A tyrosine on a helix of RuvA, flanked by a valine, a serine and a glutamate, offers both an aromatic surface and nearby hydrogen-bond partners. The target is this Holliday junction branch migration subunit, from Gammaproteobacteria, and the binder is a helical 77-residue minibinder. All structures and outcomes here are predictions, with no affinity measurements behind them.

Target sequence: MIARLKGLIWEKMPPNIVILDVGGVGYEIEVPVSTFSMLPKAGESTTLEIQNIVREDASLLYGFYTQAEKEAFRLLIKVSGIGPKSAIVILSGLSVSELYEVISSEDVARLTRVPGIGKKTAERLIVELKDKIKGLSLGIDLFNGQTPMADPTTDAVLALATLGYKQSDAEKMIKKIAQPAMAVDELIKLALQSSMKK

Starting binder: SEAEMRRELLELIHELYEKAVALVYAGSKNARRLKRIAKTMRKLLYSMLDDPAYQAVVEPDRIRQVRYSLAKLRIPQ

Backbone model:
């Protein structure tokens, strides 16, 4: 699976196609229009998060500037009636935050402003994406529900768990480096740095 | 190397920010704590992006990408 590509911008083909030169191989990548507008000039380097979509008659690359955009694209294409082209158009018209806000507020009208998205599709999008977005929190919601107010140590453990560390490993990592009165950002930085030095 | 450590640390802090914000939008039971973490990571990321030590080892395009991410992925109210 191609997860990401780093290379030189070979050609920018408006509105939203880029050819990336990776070791002399030109990859044609379709990106959201908002991502396209942020790309550097031809000859300059960039890294794009990639979702490869294989079809019977094609292998297509969809590119994103951030991992958050790639994950939003993955959620969108799981919705019945939403293919990769439509997902790119949605992400061209809505930031990831705007998409999340539209879904949570059930703003059908905002979604129908996206080209190719009618009322029926917008309503299905809201229902199906709410469920998929809620599912993202299942692992982290198994954490102990006890929440001391503004406790940097427990927040640092939660932060490491958010990155994918098991709770027991996150606790050990924080315990190893913790000193009295450390702020949460210090705890997280030192724990991550300590784990890299192995 | 220290350069590799700085690059990796920036990437991990940015990943943490993205995931924390996504979990807040997902309605996590830990949303209040995740908001607090995200706010702290956002401040840390801006500090790292403005630090000459990071600017020396992180590609300019990657700095632009992280700034873009911070502008477009906002912590919900």
């Amino acid at each position: 699976m191609i997860a990401r590509l780093k290379g030189l911008i070979w050609e920018k083909m408006p509105p939203n196609i880029v050819i990336l030169d990776v070791g002399g191989v030109g990859y044609e990548i379709e990106v959201p229009v908002s991502t396209f507008s942020m790309l550097p000039k031809a000859g300059e380097s960039t890294t794009l998060e990639i979702q490869n979509i294989v079809r019977e008659d094609a292998s297509l690359l969809y590119g994103f500037y951030t991992q958050a955009e790639k994950e939003a694209f993955r959620l969108l294409i799981k919705v019945s009636g939403i293919g990769p082209k439509s997902a790119i158009v949605i992400l061209s018209g809505l930031s990831v935050s705007e998409l999340y806000e539209v879904i949570s507020s059930e703003d059908v009208a905002r979604l129908t402003r996206v080209p190719g998205i009618g009322k029926k599709t917008a309503e299905r999008l809201i229902v199906e994406l709410k469920d998929k977005i809620k599912g993202l929190s299942l692992g982290i919601d198994l954490f102990n529900g006890q929440t001391p107010m503004a406790d940097p140590t427990t927040d640092a453990v939660l932060a490491l768990a958010t990155l994918g560390y098991k709770q027991s490993d996150a606790e050990k990592m924080i315990k190893k480096i913790a000193q009295p009165a450390m702020a949460v950002d210090e705890l997280i930085k030192l724990a991550l740095q300590s784990s890299m030095k192995k | 190397s220290e350069a590799e450590m700085r690059r990796e640390l920036l990437e991990l802090i940015h990943e943490l920010y993205e995931k924390a914000v996504a979990l807040v939008y997902a309605g996590s039971k830990n949303a209040r704590r995740l908001k607090r973490i995200a706010k702290t990571m956002r401040k840390l990321l801006y500090s790292m992006l403005d630090d000459p030590a990071y600017q020396a080892v992180v590609e300019p395009d990657r700095i632009r990408q992280v700034r873009y991410s911070l502008a477009k992925l906002r912590i919900p109210q």

Each variant mutates the current lead, initially the starting binder, and is compared with it.

## Variant 1

p.Ile13Tyr + p.Arg33Ile + p.Leu73Phe is predicted to boost binding and becomes the current lead. In the binder's tail, Leu73 meets only target Val96, whereas Phe73 also reaches Ala68 and Tyr100, plausibly covering that nonpolar patch better. On helix 2, Ile33 trades a salt bridge to target Asp155 for contact with it and Pro148. Tyr13, like its predecessor, only grazes the target. No mutation can be credited alone.

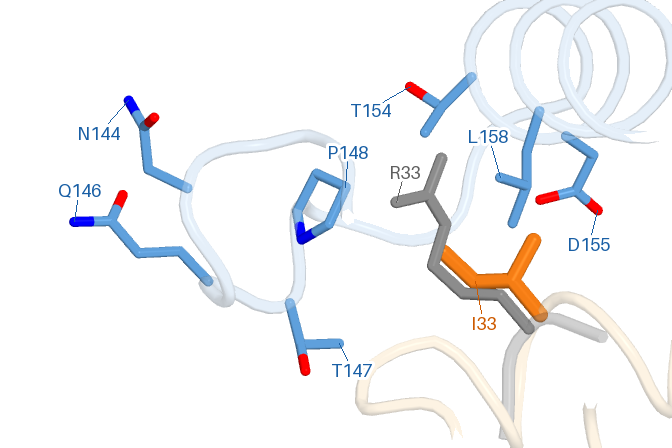
p.Arg33Ile, with the old side chain gray, the new one orange, and target residues including Pro148, Asp155 and Leu158 blue. Dashes in these pictures mark polar contacts in a single prediction; a bond that most other predictions lack is treated as absent in the text.

## Variant 2

p.Lys72Phe + p.Phe73Met is computed to be unfavorable. Phe72 adds a backbone hydrogen bond to target Ser95, but Met73 gives up target Ala68 while keeping Val96 and Tyr100. Binder Tyr25 also loses its hydrogen bond to target Ser97. A flexible methionine may fill this patch less well than a ring.

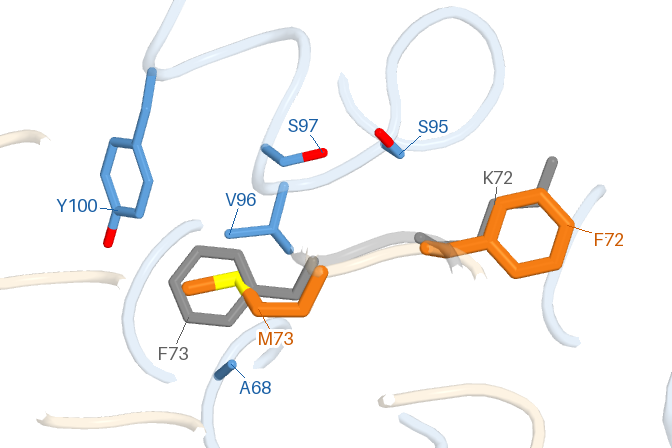
p.Phe73Met and p.Lys72Phe with target Ala68, Ser95, Val96, Ser97 and Tyr100.

## Variant 3

With p.Leu9His + p.Tyr68His, the design is less likely to bind, by the model. His9 keeps the leucine's neighbors, target Gln193 and Met196. On helix 4, Tyr68 lies against target Met38, Tyr65, Thr66 and Glu69 and hydrogen-bonds to Glu69. The shorter histidine retains only Met38, making it the likelier cause.

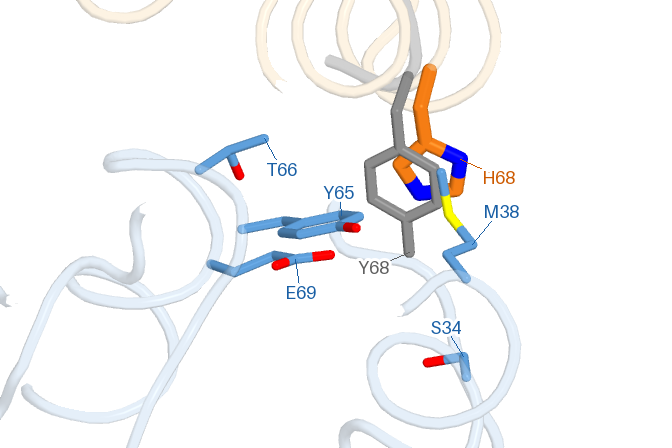
p.Tyr68His with target Met38, Tyr65, Thr66 and Glu69.

## Variant 4

p.Glu18Ile + p.Glu59Met + p.Phe73Leu is predicted to diminish binding sharply. Nonpolar replacements cannot reproduce Glu18's hydrogen bond to the backbone of target Ala68, or Glu59's salt bridge to target Lys6. The binder shifts, and none of the new residues, Leu73 included, keeps a lasting contact.

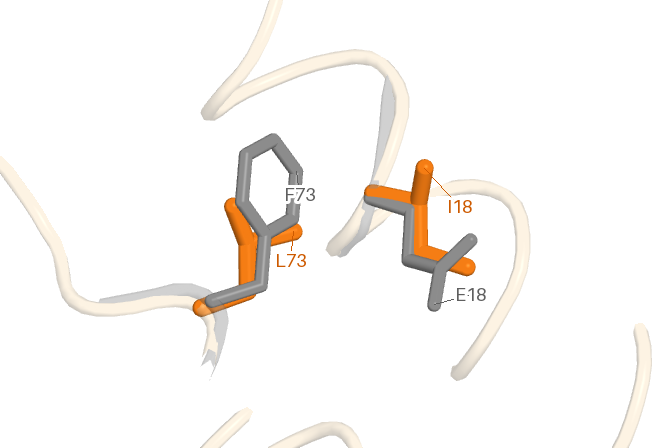
p.Phe73Leu and p.Glu18Ile, with the old binder laid onto the new pose.

## Variant 5

The computed effect of p.Thr40Glu + p.Arg74Glu is unfavorable. Thr40 on helix 2 rests against target Val184 and Asp185, and a glutamate there brings negative charge close to the aspartate, which probably repels it. Position 74 keeps its hydrogen bond to target Ser97, which is made through the binder's backbone.

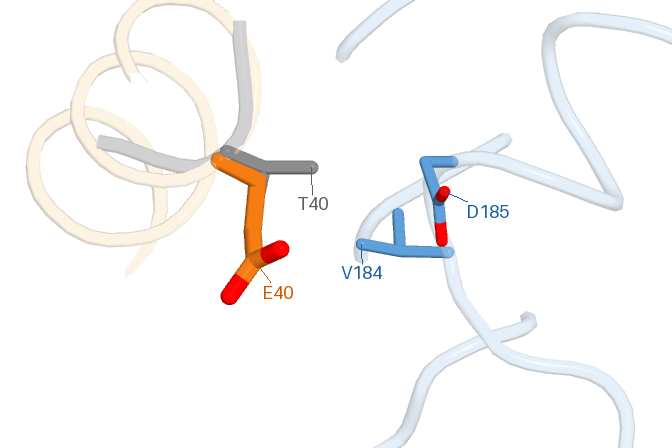
p.Thr40Glu beside target Val184 and Asp185.

## Variant 6

p.Ser28Ala + p.Ile33Val + p.Phe73Ile is much less likely to bind, by the model. Val33 no longer reaches target Pro148, and Ile73 leaves target Val96 and Tyr100, keeping only Ala68. Binder Tyr25 also comes away from target Ser97. Position 28 is marginal before and after, so lost packing elsewhere seems the better explanation.

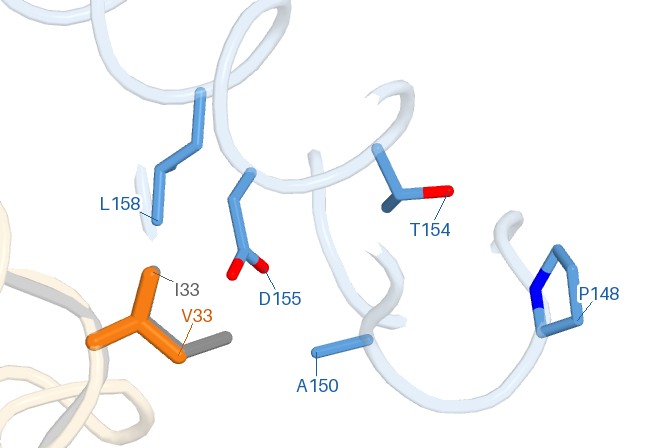
p.Ile33Val with target Pro148, Asp155 and Leu158.

## Variant 7

For p.Glu18Arg + p.Ala26Val + p.Asn30Gly, the prediction is greatly diminished binding. Arg18 loses the hydrogen bond to target Ala68, and Val26 lacks alanine's contact with target Ile133, perhaps because the space favors a small residue. In the following loop, Gly30 forfeits asparagine's hydrogen bond to the backbone of target Leu142 and its contact with Leu158.

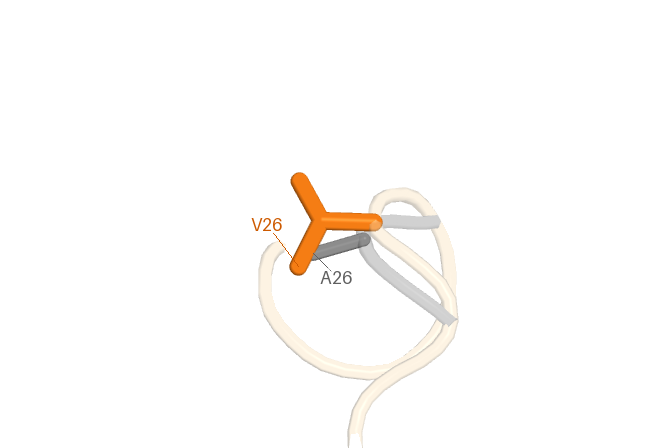
p.Ala26Val, with the old binder superimposed on the new pose.

## Variant 8

p.Asn30Tyr + p.Ile37His + p.Phe73Asn is computed to be strongly unfavorable. The model cannot place this binder reliably, so no new contacts explain the result. In the current lead, Asn30 bonds to the target backbone, Ile37 covers target Asp155, Leu158 and Ala159, and Phe73 covers the Tyr100 patch. Making the latter two polar may be costly.

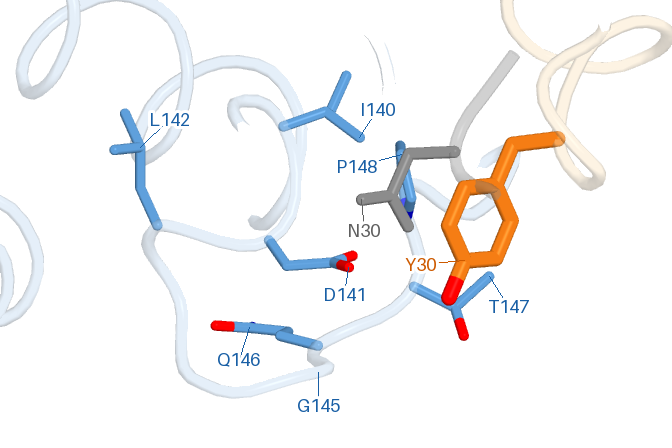
p.Asn30Tyr with target Ile140, Asp141, Leu142 and Pro148.

## Variant 9

p.Met5Arg + p.Glu18Ser + p.Lys29Arg is predicted to diminish binding. Arg29 exchanges contact with target Gly145 for contact and a backbone hydrogen bond with Asp141. However, Arg5 only brushes target Gln193, where methionine rests, and Ser18 appears too short to reach target Ala68.

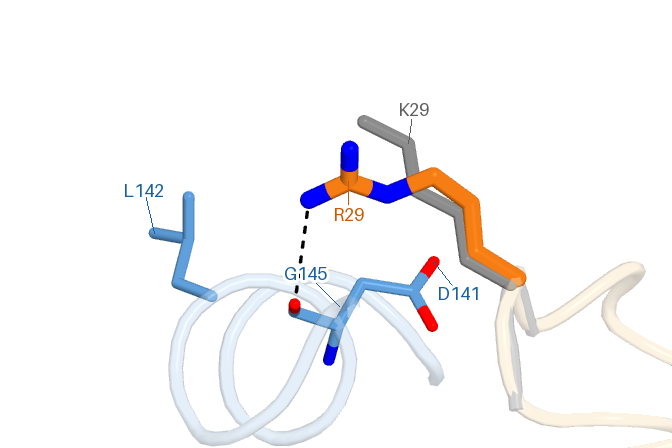
p.Lys29Arg near target Asp141, Leu142 and Gly145.

## Variant 10

By the model, p.Tyr68Ile + p.Ser69Ala makes binding less likely. Ile68 still meets target Met38 and Tyr65 but has no hydroxyl to offer Glu69. Ala69 settles against target Thr66, which serine only skims, apparently without compensating. Binder Asp61 also loses its hydrogen bonds to target Thr46 and Tyr65.

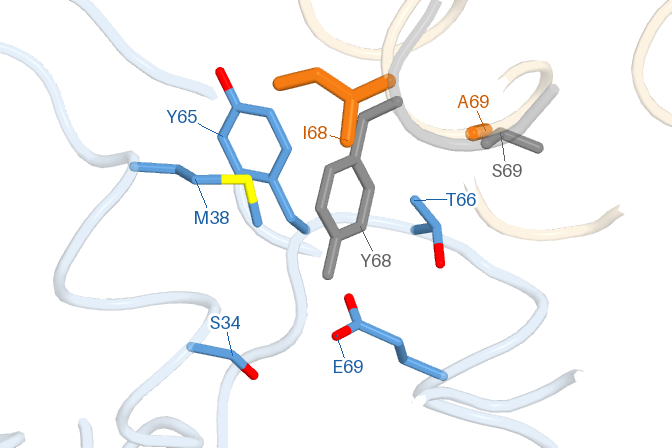
p.Tyr68Ile and p.Ser69Ala with target Met38, Tyr65, Thr66 and Glu69.

## Variant 11

p.Glu18Phe + p.Ser69His is computed to be highly unfavorable. The binder moves, position 18 loses target Ala68, and position 69 loses its faint touch on target Thr66. Binder Leu23 also leaves target Ser137 and Ile140. Phenylalanine cannot supply glutamate's hydrogen bond, and the added bulk may be hard to accommodate.

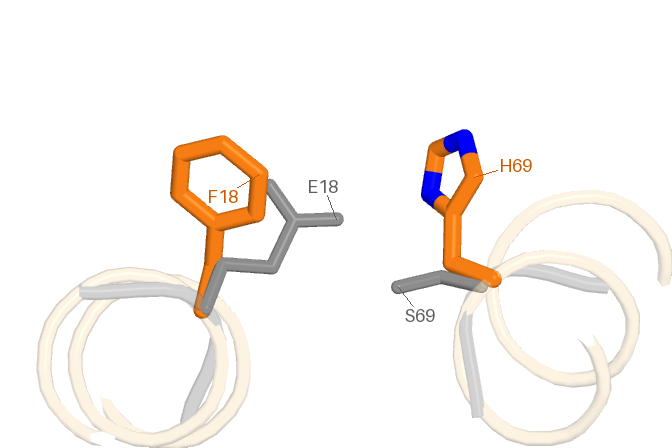
p.Glu18Phe and p.Ser69His, with the old binder overlaid on the new pose.

## Variant 12

p.Leu12Gln + p.Ala22Thr + p.Lys72Gln is more likely to bind, by the model, and is carried forward. Gln12 keeps the contact with target Leu192, while Thr22 edges toward target Tyr100 and Leu136, which alanine does not reach. Gln72 drops target Ser95 but keeps its backbone bond to Ser97. These small changes explain little. The gain may be indirect, as binder Tyr25 and Ser28 regain hydrogen bonds to target Glu101 and Asp141, respectively.

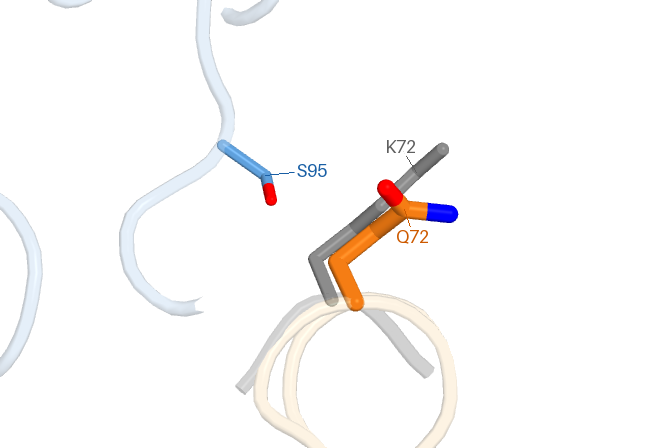
p.Lys72Gln beside target Ser95.

## Variant 13

p.Tyr13Leu + p.Ile33Arg is computed to be favorable and becomes the current lead. Arg33 restores the salt bridge to target Asp155 while still lying against Leu158, a pairing suited to its charged tip and nonpolar stem. Leu13 touches target Leu192 more lightly than tyrosine does. Since variant 1 improves while removing this arginine, its separate contribution remains uncertain.

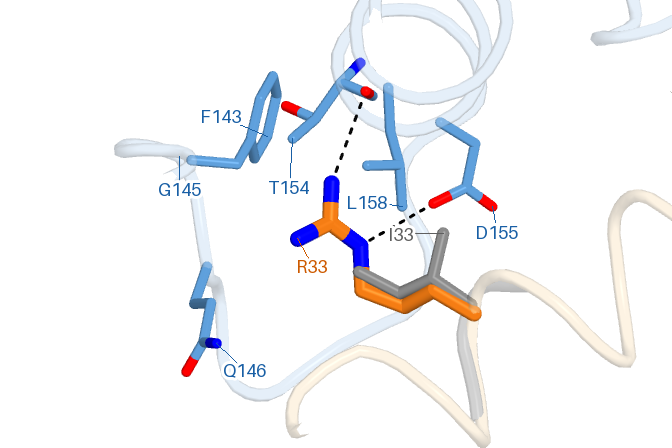
p.Ile33Arg with target Thr154, Asp155 and Leu158.

## Variant 14

p.Ser28Ala + p.Ile37Leu + p.Tyr68Arg is predicted to diminish binding substantially. Ala28 cannot make serine's hydrogen bond to target Asp141, Leu37 keeps target Ala159 but loses Asp155 and Leu158, and Arg68 holds none of the tyrosine's contacts. The whole binder is displaced, so the causes are hard to separate.

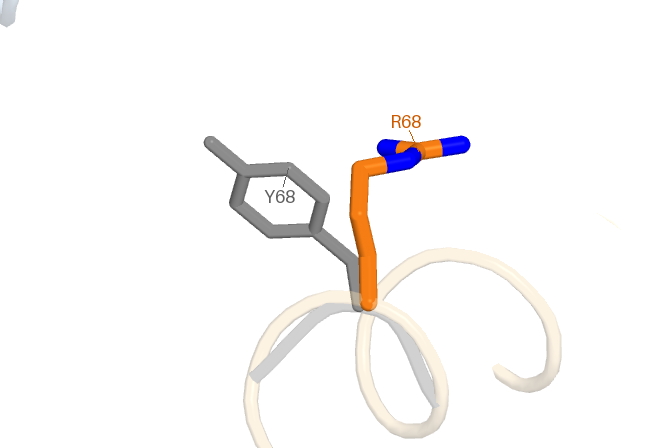
p.Tyr68Arg, with the old binder laid over the new pose.

## Variant 15

With p.Gln12Glu + p.Leu16Gln + p.Ile37Leu, binding is far less likely, by the model. Leu16 on helix 1 nestles among target Ala159, Thr162, Leu163 and Ile188, a largely hydrophobic setting that probably suits glutamine poorly. In the shifted complex, Gln16 meets target Leu142 and Thr162, position 12 moves from target Leu192 to Leu163, and Leu37 lands on target Phe143 and Pro148.

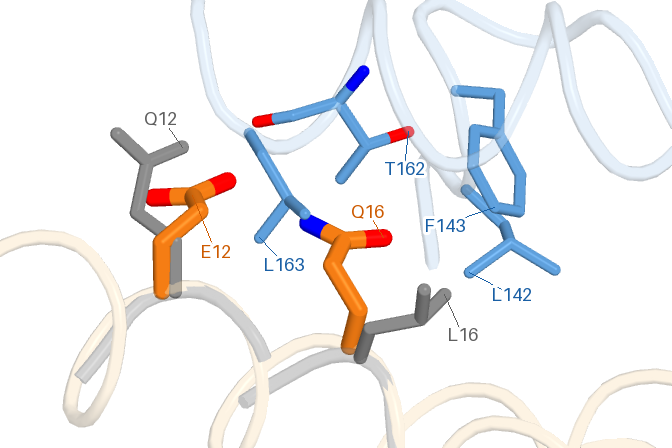
p.Leu16Gln and p.Gln12Glu with target Leu142, Phe143, Thr162 and Leu163, the old binder overlaid on the new pose.

## Variant 16

p.Glu18Gln + p.Asp61Glu leaves predicted binding essentially unchanged, and the current lead stays. Gln18 hydrogen-bonds to the target backbone at Gln67 as well as Ala68, suggesting that this position needs polarity and reach more than charge. Glu61 reproduces aspartate's contact with target Pro40 and its hydrogen bonds to Thr46 and Tyr65.

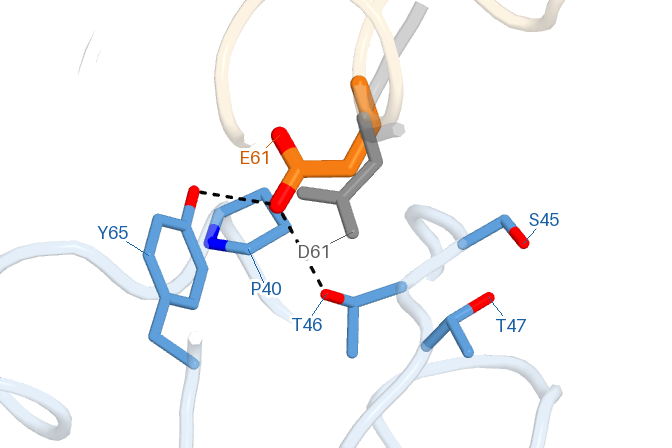
p.Asp61Glu with target Pro40, Thr46 and Tyr65.

## Variant 17

The computed effect of p.Thr22Ile + p.Leu34Tyr + p.Phe73Met is markedly unfavorable. Ile22 sits more firmly against target Tyr100, and Tyr34 extends beyond target Leu158 to touch Ile140 and hydrogen-bond to Thr162. Yet Met73 keeps only target Val96, and binder Tyr25 and Asn30 lose their hydrogen bonds to target Ser97 and Ile140. The larger side chains may gain contacts at their neighbors' expense.

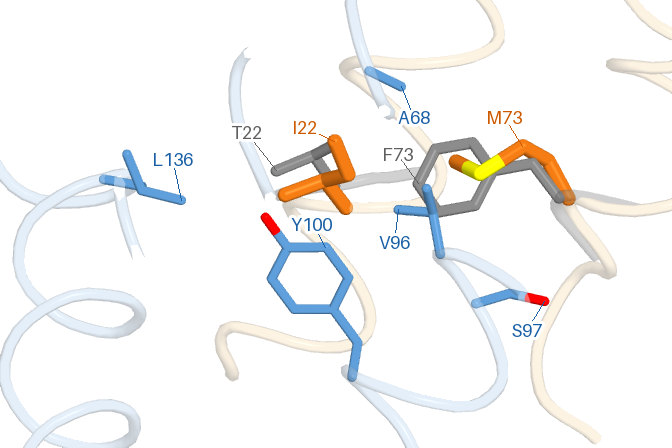
p.Phe73Met and p.Thr22Ile with target Ala68, Val96, Tyr100 and Leu136.

## What the predictions favor

The best design is variant 13, predicted to bind far better than the start. Its net changes are p.Leu12Gln + p.Ile13Leu + p.Ala22Thr + p.Lys72Gln + p.Leu73Phe, and its interface is modelled with confidence.

Final binder: SEAEMRRELLEQLHELYEKAVTLVYAGSKNARRLKRIAKTMRKLLYSMLDDPAYQAVVEPDRIRQVRYSLAQFRIPQ

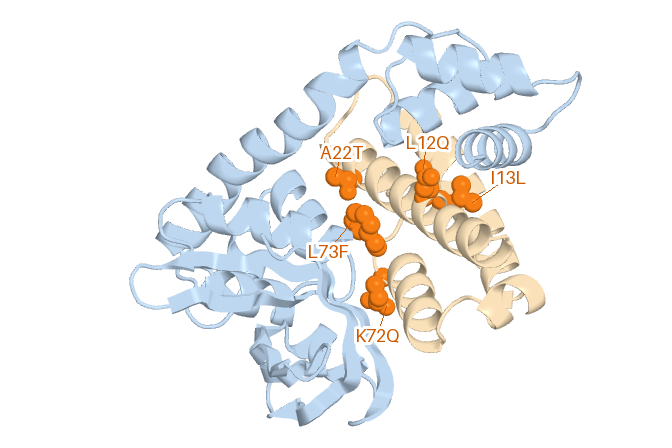
The final complex, with the target pale blue, the binder pale orange, and side chains that differ from the start as orange spheres.

Every variant combines mutations, so preferences at single positions are inferences. The predictions favor hydrophobic anchors: binder Phe73 across target Ala68, Val96 and Tyr100, binder Leu16 and Ile37 around target Ala159, and a small residue at 26 against target Ile133.

Around these, they favor well-placed polar groups. Binder position 18 suits glutamate or glutamine facing the backbone of target Ala68, and binder tyrosines 25 and 68 bond to target Ser97 and Glu69. Binder Ser28 and Asn30 hold the target around Ile140 and Asp141, and either acidic residue at 61 serves target Thr46 and Tyr65. Binder Arg33 and Arg36 complement target Asp155, as binder Glu59 does target Lys6.

The predictions argue against replacing binder Phe73, Tyr68 or Ile37, even with the similar residues tried. They also disfavor a polar residue at 16, a short, nonpolar or positive one at 18, and a negative charge at 40 beside target Asp185.